Editing a minibinder against an archaeal DUF3227 domain-containing protein

The target was a DUF3227 domain-containing protein from Archaea.

Target sequence: MAIPADVEEYVEKHIKLMISQTETYLPFIKVAFPYSNNVADGVYSLIIGSALSVFVNQFAMKMKYPTAEDFTDFGKIAIKYRDQVDKFFT

Starting binder sequence: SEEDERRFRRAARFLKEILKESGVDEDEIEKFESRLKEGYKEDPDFLLNLLDLLSVILKKALQ

Predicted starting complex, target first:
């Protein structure tokens, strides 16, 4: 994985904080995703969408923009947390 | 900061009104508000950013 270690660490901290706040935003998932019948997908999408914004911002703070490879590496990070999100709904 | 407190109160009011319009009962709305206050005390910057994100998404989804 080629992304800077500090960027990866910051993104993962953000994902963990979002997971810890799931109960806070859960009531709004049905409003935000009204046609979805999978609440866990909605929660995961919100978490990863927010984390993607954080990811891009961390590069911007370094006066950079992520490459296509960097976005692929973000996806590899994001996949690691899918099970934690799913477990909240079991 | 006073600006942060204003942001929190404004966002909390917006989100509570959405819950009320969705038919959520008052007991659940009070639990929601308690969770917001606890999250704000624990990590105000993260909580405010979360509220901003929710506000943007919900305004788009409702329009």
């Amino acid at each position: 994985m080629a992304i800077p270690a500090d960027v990866e660490e910051y993104v993962e901290k953000h994902i963990k904080l979002m997971i810890s706040q799931t109960e806070t935003y859960l009531p709004f998932i049905k409003v935000a995703f009204p046609y979805s019948n999978n609440v866990a997908d909605g929660v995961y999408s919100l978490i990863i969408g927010s984390a993607l914004s954080v990811f891009v911002n961390q590069f911007a703070m370094k006066m950079k923009y992520p490459t296509a490879e960097d976005f692929t590496d973000f996806g590899k990070i994001a996949i690691k947390y899918r099970d934690q999100v799913d477990k909240f709904f079991t | 900061s006073e600006e942060d407190e204003r942001r929190f109160r404004r966002a909390a009011r917006f989100l509570k009104e959405i819950l009320k319009e969705s038919g959520v009962d008052e007991d659940e709305i009070e639990k929601f508000e308690s969770r917001l206050k606890e999250g704000y005390k624990e990590d105000p910057d993260f909580l405010l950013n979360l509220l901003d994100l929710l506000s943007v998404i919900l305004k788009k989804a409702l329009q």

All structures and outcomes here were predicted by computer and judged at the interface, not measured.

The first trial, L53A in helix 3, ranked lower than the starting design, which remained the template. Leucine had rested against target L46, whereas alanine met target S50. Binder I57 picked up L46, but perhaps could not make up for the lost hydrophobic bulk.

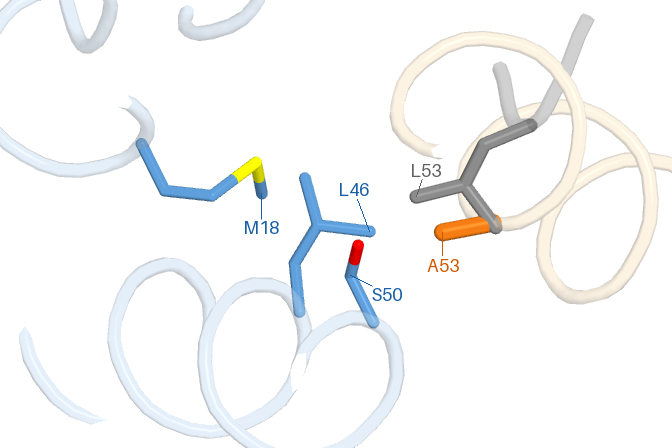
L53A beside target M18, L46 and S50, with the old side chain gray, the new one orange and target residues blue. These views use one predicted model apiece and draw its polar contacts as dashes; some don't hold up in repeat predictions, and the text doesn't count them.

F32Y, in helix 2, was predicted to weaken binding. Phenylalanine had lain against target T24 and F28, and tyrosine exchanged these for target P27. The added hydroxyl may have displaced the ring, at a cost exceeding any benefit from a new salt bridge between binder R35 and target E23.

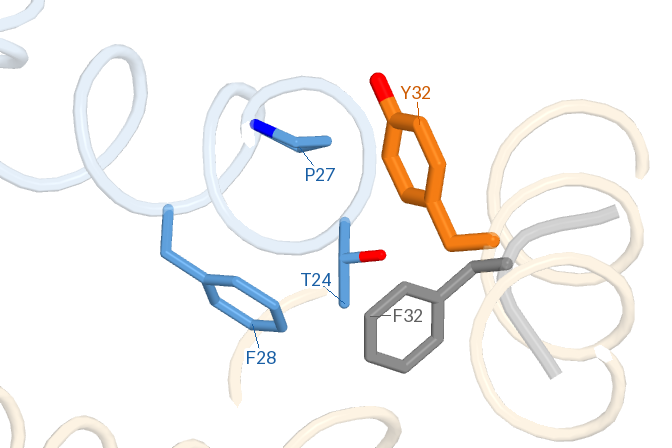
F32Y with target T24, P27 and F28.

Next came L47F with L54E in helix 3, a pair predicted to be very damaging. L47 had only grazed target Q21, while L54 had leaned on target Y25. The edited binder could not be placed reliably. Burying a charge beside an aromatic ring was a plausible cause, though neither edit was tested alone.

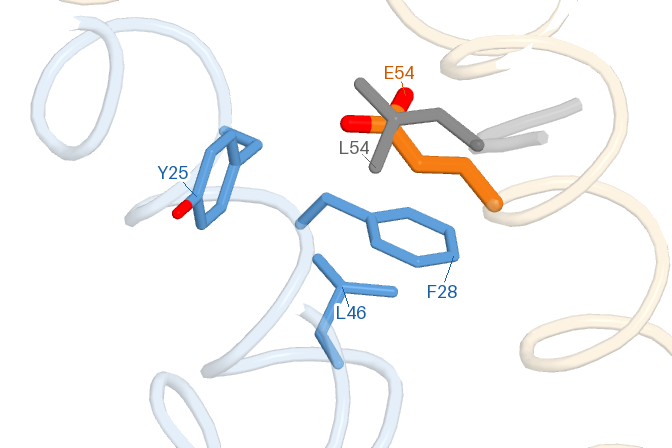
L54E near target Y25, F28 and L46.

S22A in helix 1, combined with L53V, ranked far lower. S22 had lacked a consistent partner, and L53 had touched target L46. A shorter, branched valine might have fitted poorly there, but no dependable bound arrangement emerged to show this.

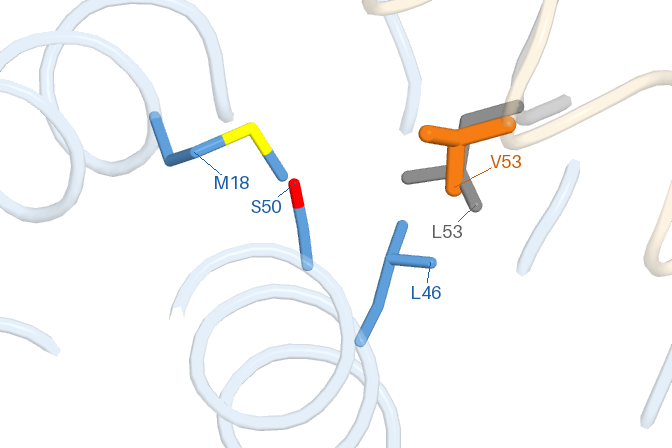
L53V near target M18, L46 and S50.

With F46V alone, in helix 3, the modelled interface deteriorated sharply. The phenylalanine ring had spanned target H14, L17, M18 and Q21, and without it the binder's placement became uncertain. Valine was probably too small to cover this patch, despite being hydrophobic.

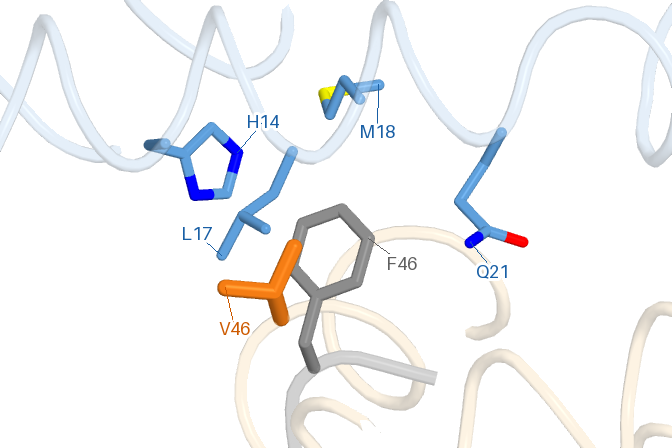
F46V with target H14, L17, M18 and Q21.

Pairing L15V in helix 1 with L50M in helix 3 was predicted to be very harmful. L15 had contacted target F28, and L50 had nestled among target M18, Q21 and Y25. Both edits kept nonpolar chemistry, suggesting that shape mattered, but the complex was too uncertain to reveal new contacts.

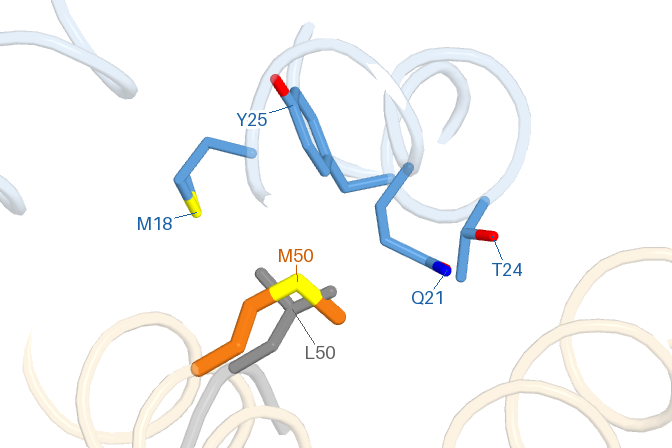
L50M among target M18, Q21, T24 and Y25.

L15V with L54I ranked lower. The leucines had met target F28 and Y25, respectively, and the variant had no trustworthy position on the target. Valine and isoleucine branch close to the backbone, which may have suited these helical sites less well.

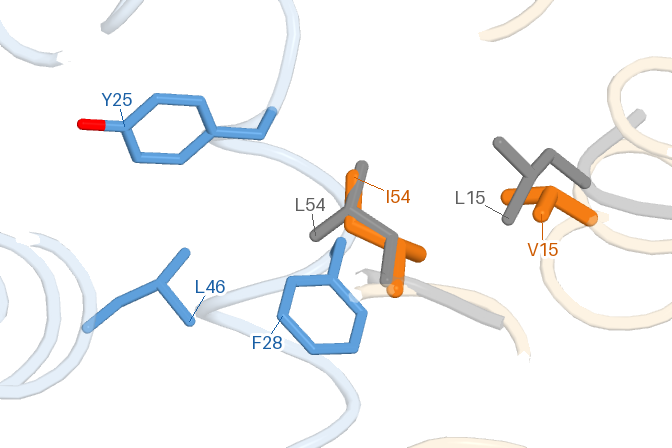
L54I and L15V, with target Y25, F28 and L46.

Together, F32R and F46D were predicted to weaken binding greatly. Charges replaced the rings that had covered target T24 and F28 and the patch around target M18. No reliable complex resulted, plausibly because charged groups were costly to remove from water and poor substitutes for aromatic surfaces.

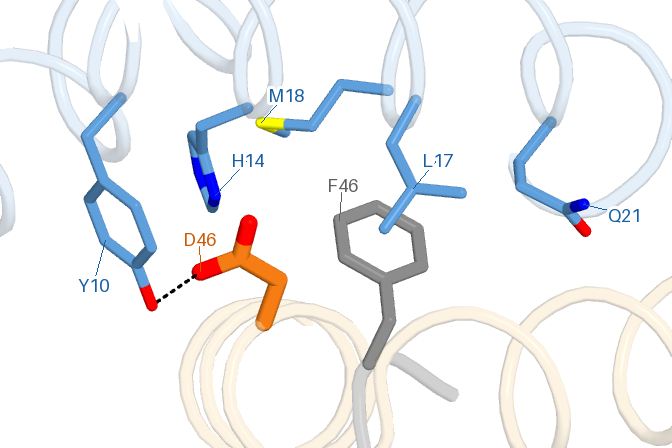
F46D with target H14, L17, M18 and Q21.

L47W ranked far higher and became the template. Where leucine had merely brushed target Q21, tryptophan lay against both Q21 and T24. Its broad ring probably filled space that leucine had left open, covering the carbon portions of these polar side chains. Elsewhere, binder I18 gained target V31 and binder L54 gained target F28, while binder R35 moved from target E23 to T24 and binder L50 released target Q21.

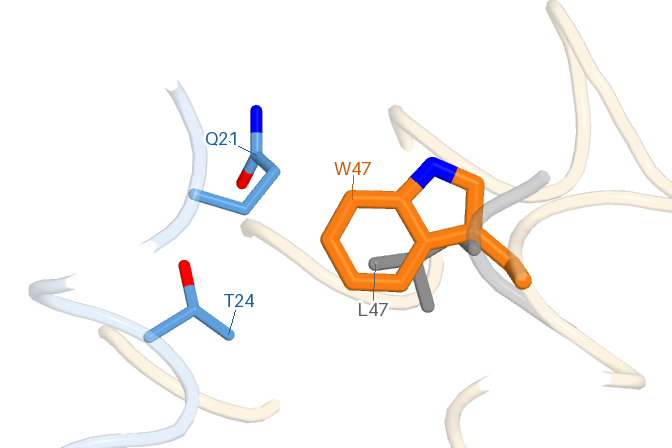
L47W beside target Q21 and T24.

On this template, I18Y in helix 1 with W47S was predicted to be highly damaging. Tyrosine kept isoleucine's partners, target F28 and V31, but serine made no lasting contact in place of tryptophan. Binder L19 and F32 also lost target F28. Removing the large ring likely mattered, although tyrosine could have disturbed its neighbours too.

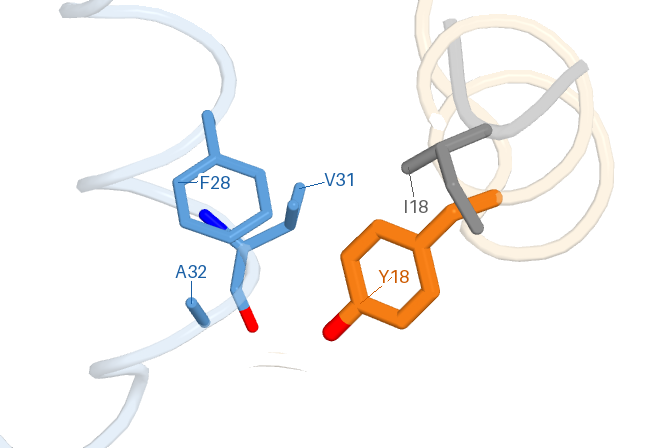
I18Y with target F28, V31 and A32.

W47F plus I57F, both in helix 3, ranked far lower. F47 retained target Q21 but lost T24. F57 reached target I29, A32, F33 and L46, where isoleucine had only skimmed A32 and L46. Meanwhile, binder I18 and L58 lost target V31, and binder L50 lost target Y25. Extra contact at one position may have come at the expense of the overall fit.

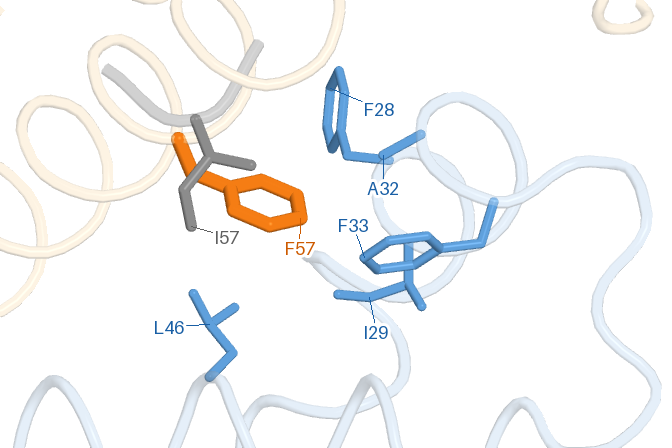
I57F among target F28, I29, A32, F33 and L46.

With S22D and F46N, the modelled interface deteriorated greatly. Binder position 22 stayed at the fringe of target V31. N46 hydrogen-bonded to target H14 and kept L17, but gave up M18 and Q21, suggesting that a polar bond could not replace the ring's coverage.

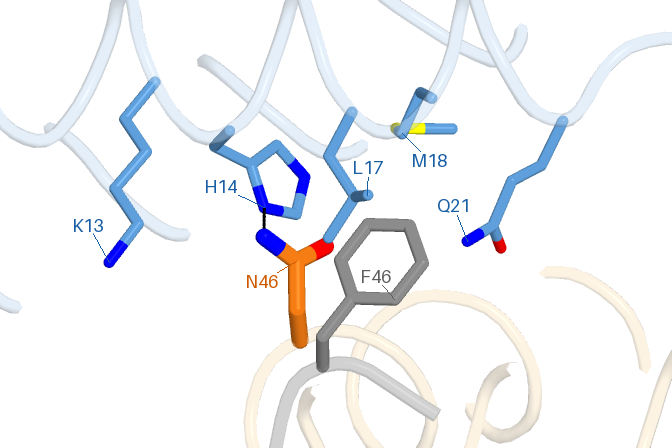
F46N with target H14, L17, M18 and Q21.

S22A with the loop edit D43N was predicted to be harmful. Before and after, these positions made only glancing contact with target V31 and L17, respectively. Binder R35 gained a salt bridge to target E23, and binder L50 lost target Y25. The contacts offered no clear explanation.

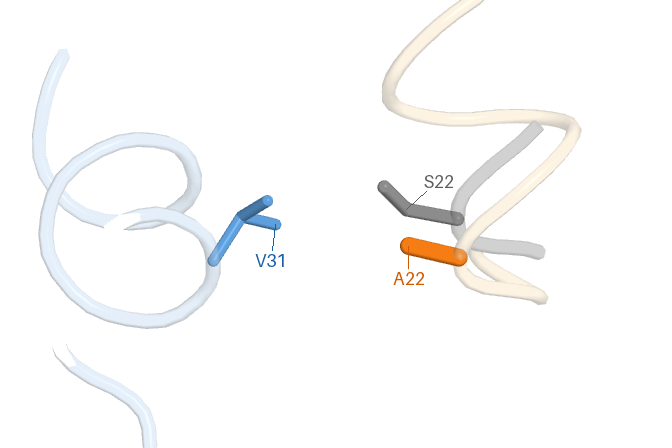
S22A beside target V31.

L58M, in helix 3, was predicted to be tolerated, ranking about level with the template, which was kept. Methionine, flexible and similar in size to leucine, preserved the contacts with target F28, V31 and A32. Binder I18 lost target V31 without evident cost.

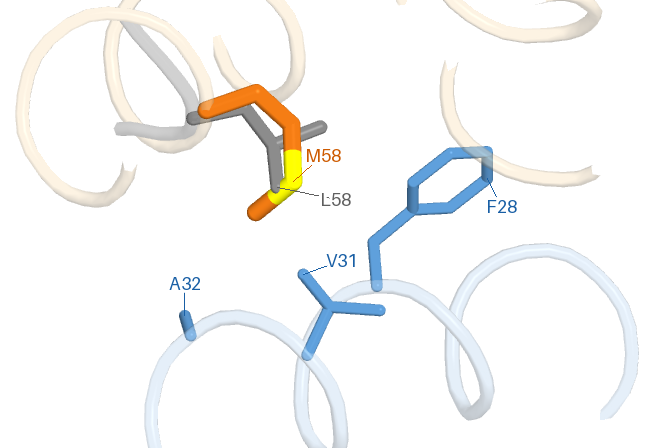
L58M with target F28, V31 and A32.

The combination of L50F and L58I ranked far lower. F50 still touched target M18 and Y25, and I58 still touched target F28, V31 and A32, but binder F46 lost target Q21. Crowding by the new ring was possible, though such similar contacts explained little of the drop.

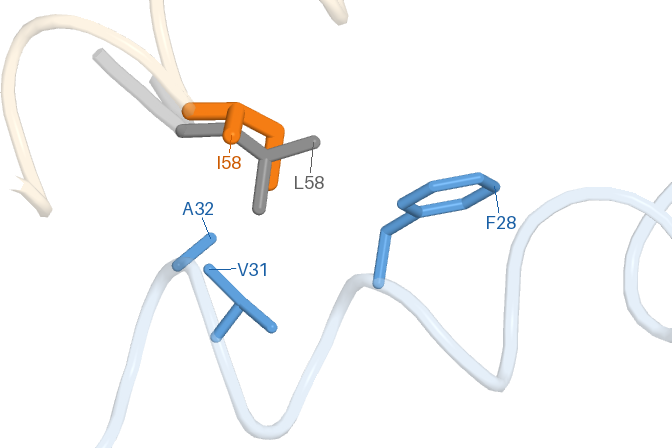
L58I with target F28, V31 and A32.

N49Q with L53A, both in helix 3, was predicted to strengthen binding, and both edits were kept. Asparagine had lacked a stable partner, whereas the longer glutamine reached target H14 and V54 and hydrogen-bonded to target S50. Alanine retained target S50 but relinquished L46, which binder L54 and I57 now covered. Since L53A alone had ranked lower on the earlier template, glutamine may have supplied the gain, or alanine may have made room for it. No trial separated these possibilities.

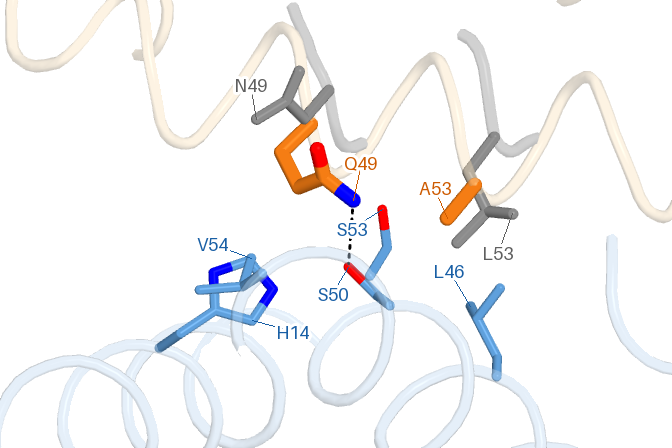
N49Q and L53A with target H14, L46, S50, S53 and V54.

The best design overall carried L47W, N49Q and L53A. It ranked far higher than the start, and its interface was predicted with confidence.

Final binder sequence: SEEDERRFRRAARFLKEILKESGVDEDEIEKFESRLKEGYKEDPDFWLQLLDALSVILKKALQ

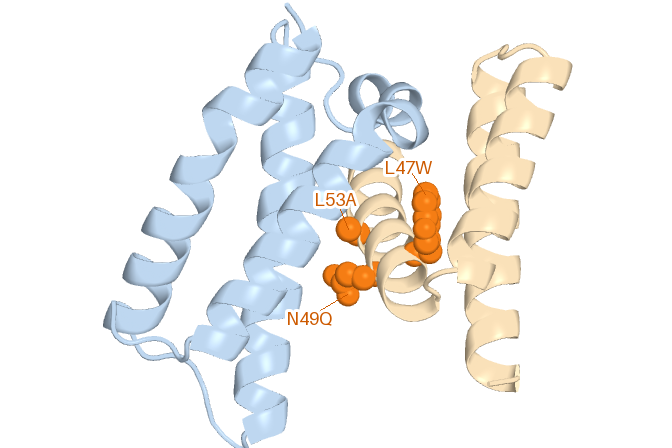
The whole final complex, with the target pale blue, the binder pale orange and the side chains changed from the start as orange spheres.

For this target, the predictions favored a largely hydrophobic face on helix 3, with aromatic anchors. Binder F46 covered target H14, L17, M18 and Q21, and tryptophan at binder position 47 covered target Q21 and T24. Aliphatic side chains at binder positions 50, 54, 57 and 58 followed the target surface around Y25, F28 and A32, with methionine tolerated at 58. Binder L15, I18, L19 and F32 gathered around target F28. Glutamine at binder position 49, paired with alanine at 53, added a hydrogen bond to target S50.

The predictions disfavored shrinking binder F46, adding a hydroxyl to F32 and, in the starting design, trimming L53 alone. Less directly, paired edits argued against shrinking W47, placing charges in the hydrophobic face, adding rings at 50 or 57, and replacing interface leucines with valine or isoleucine.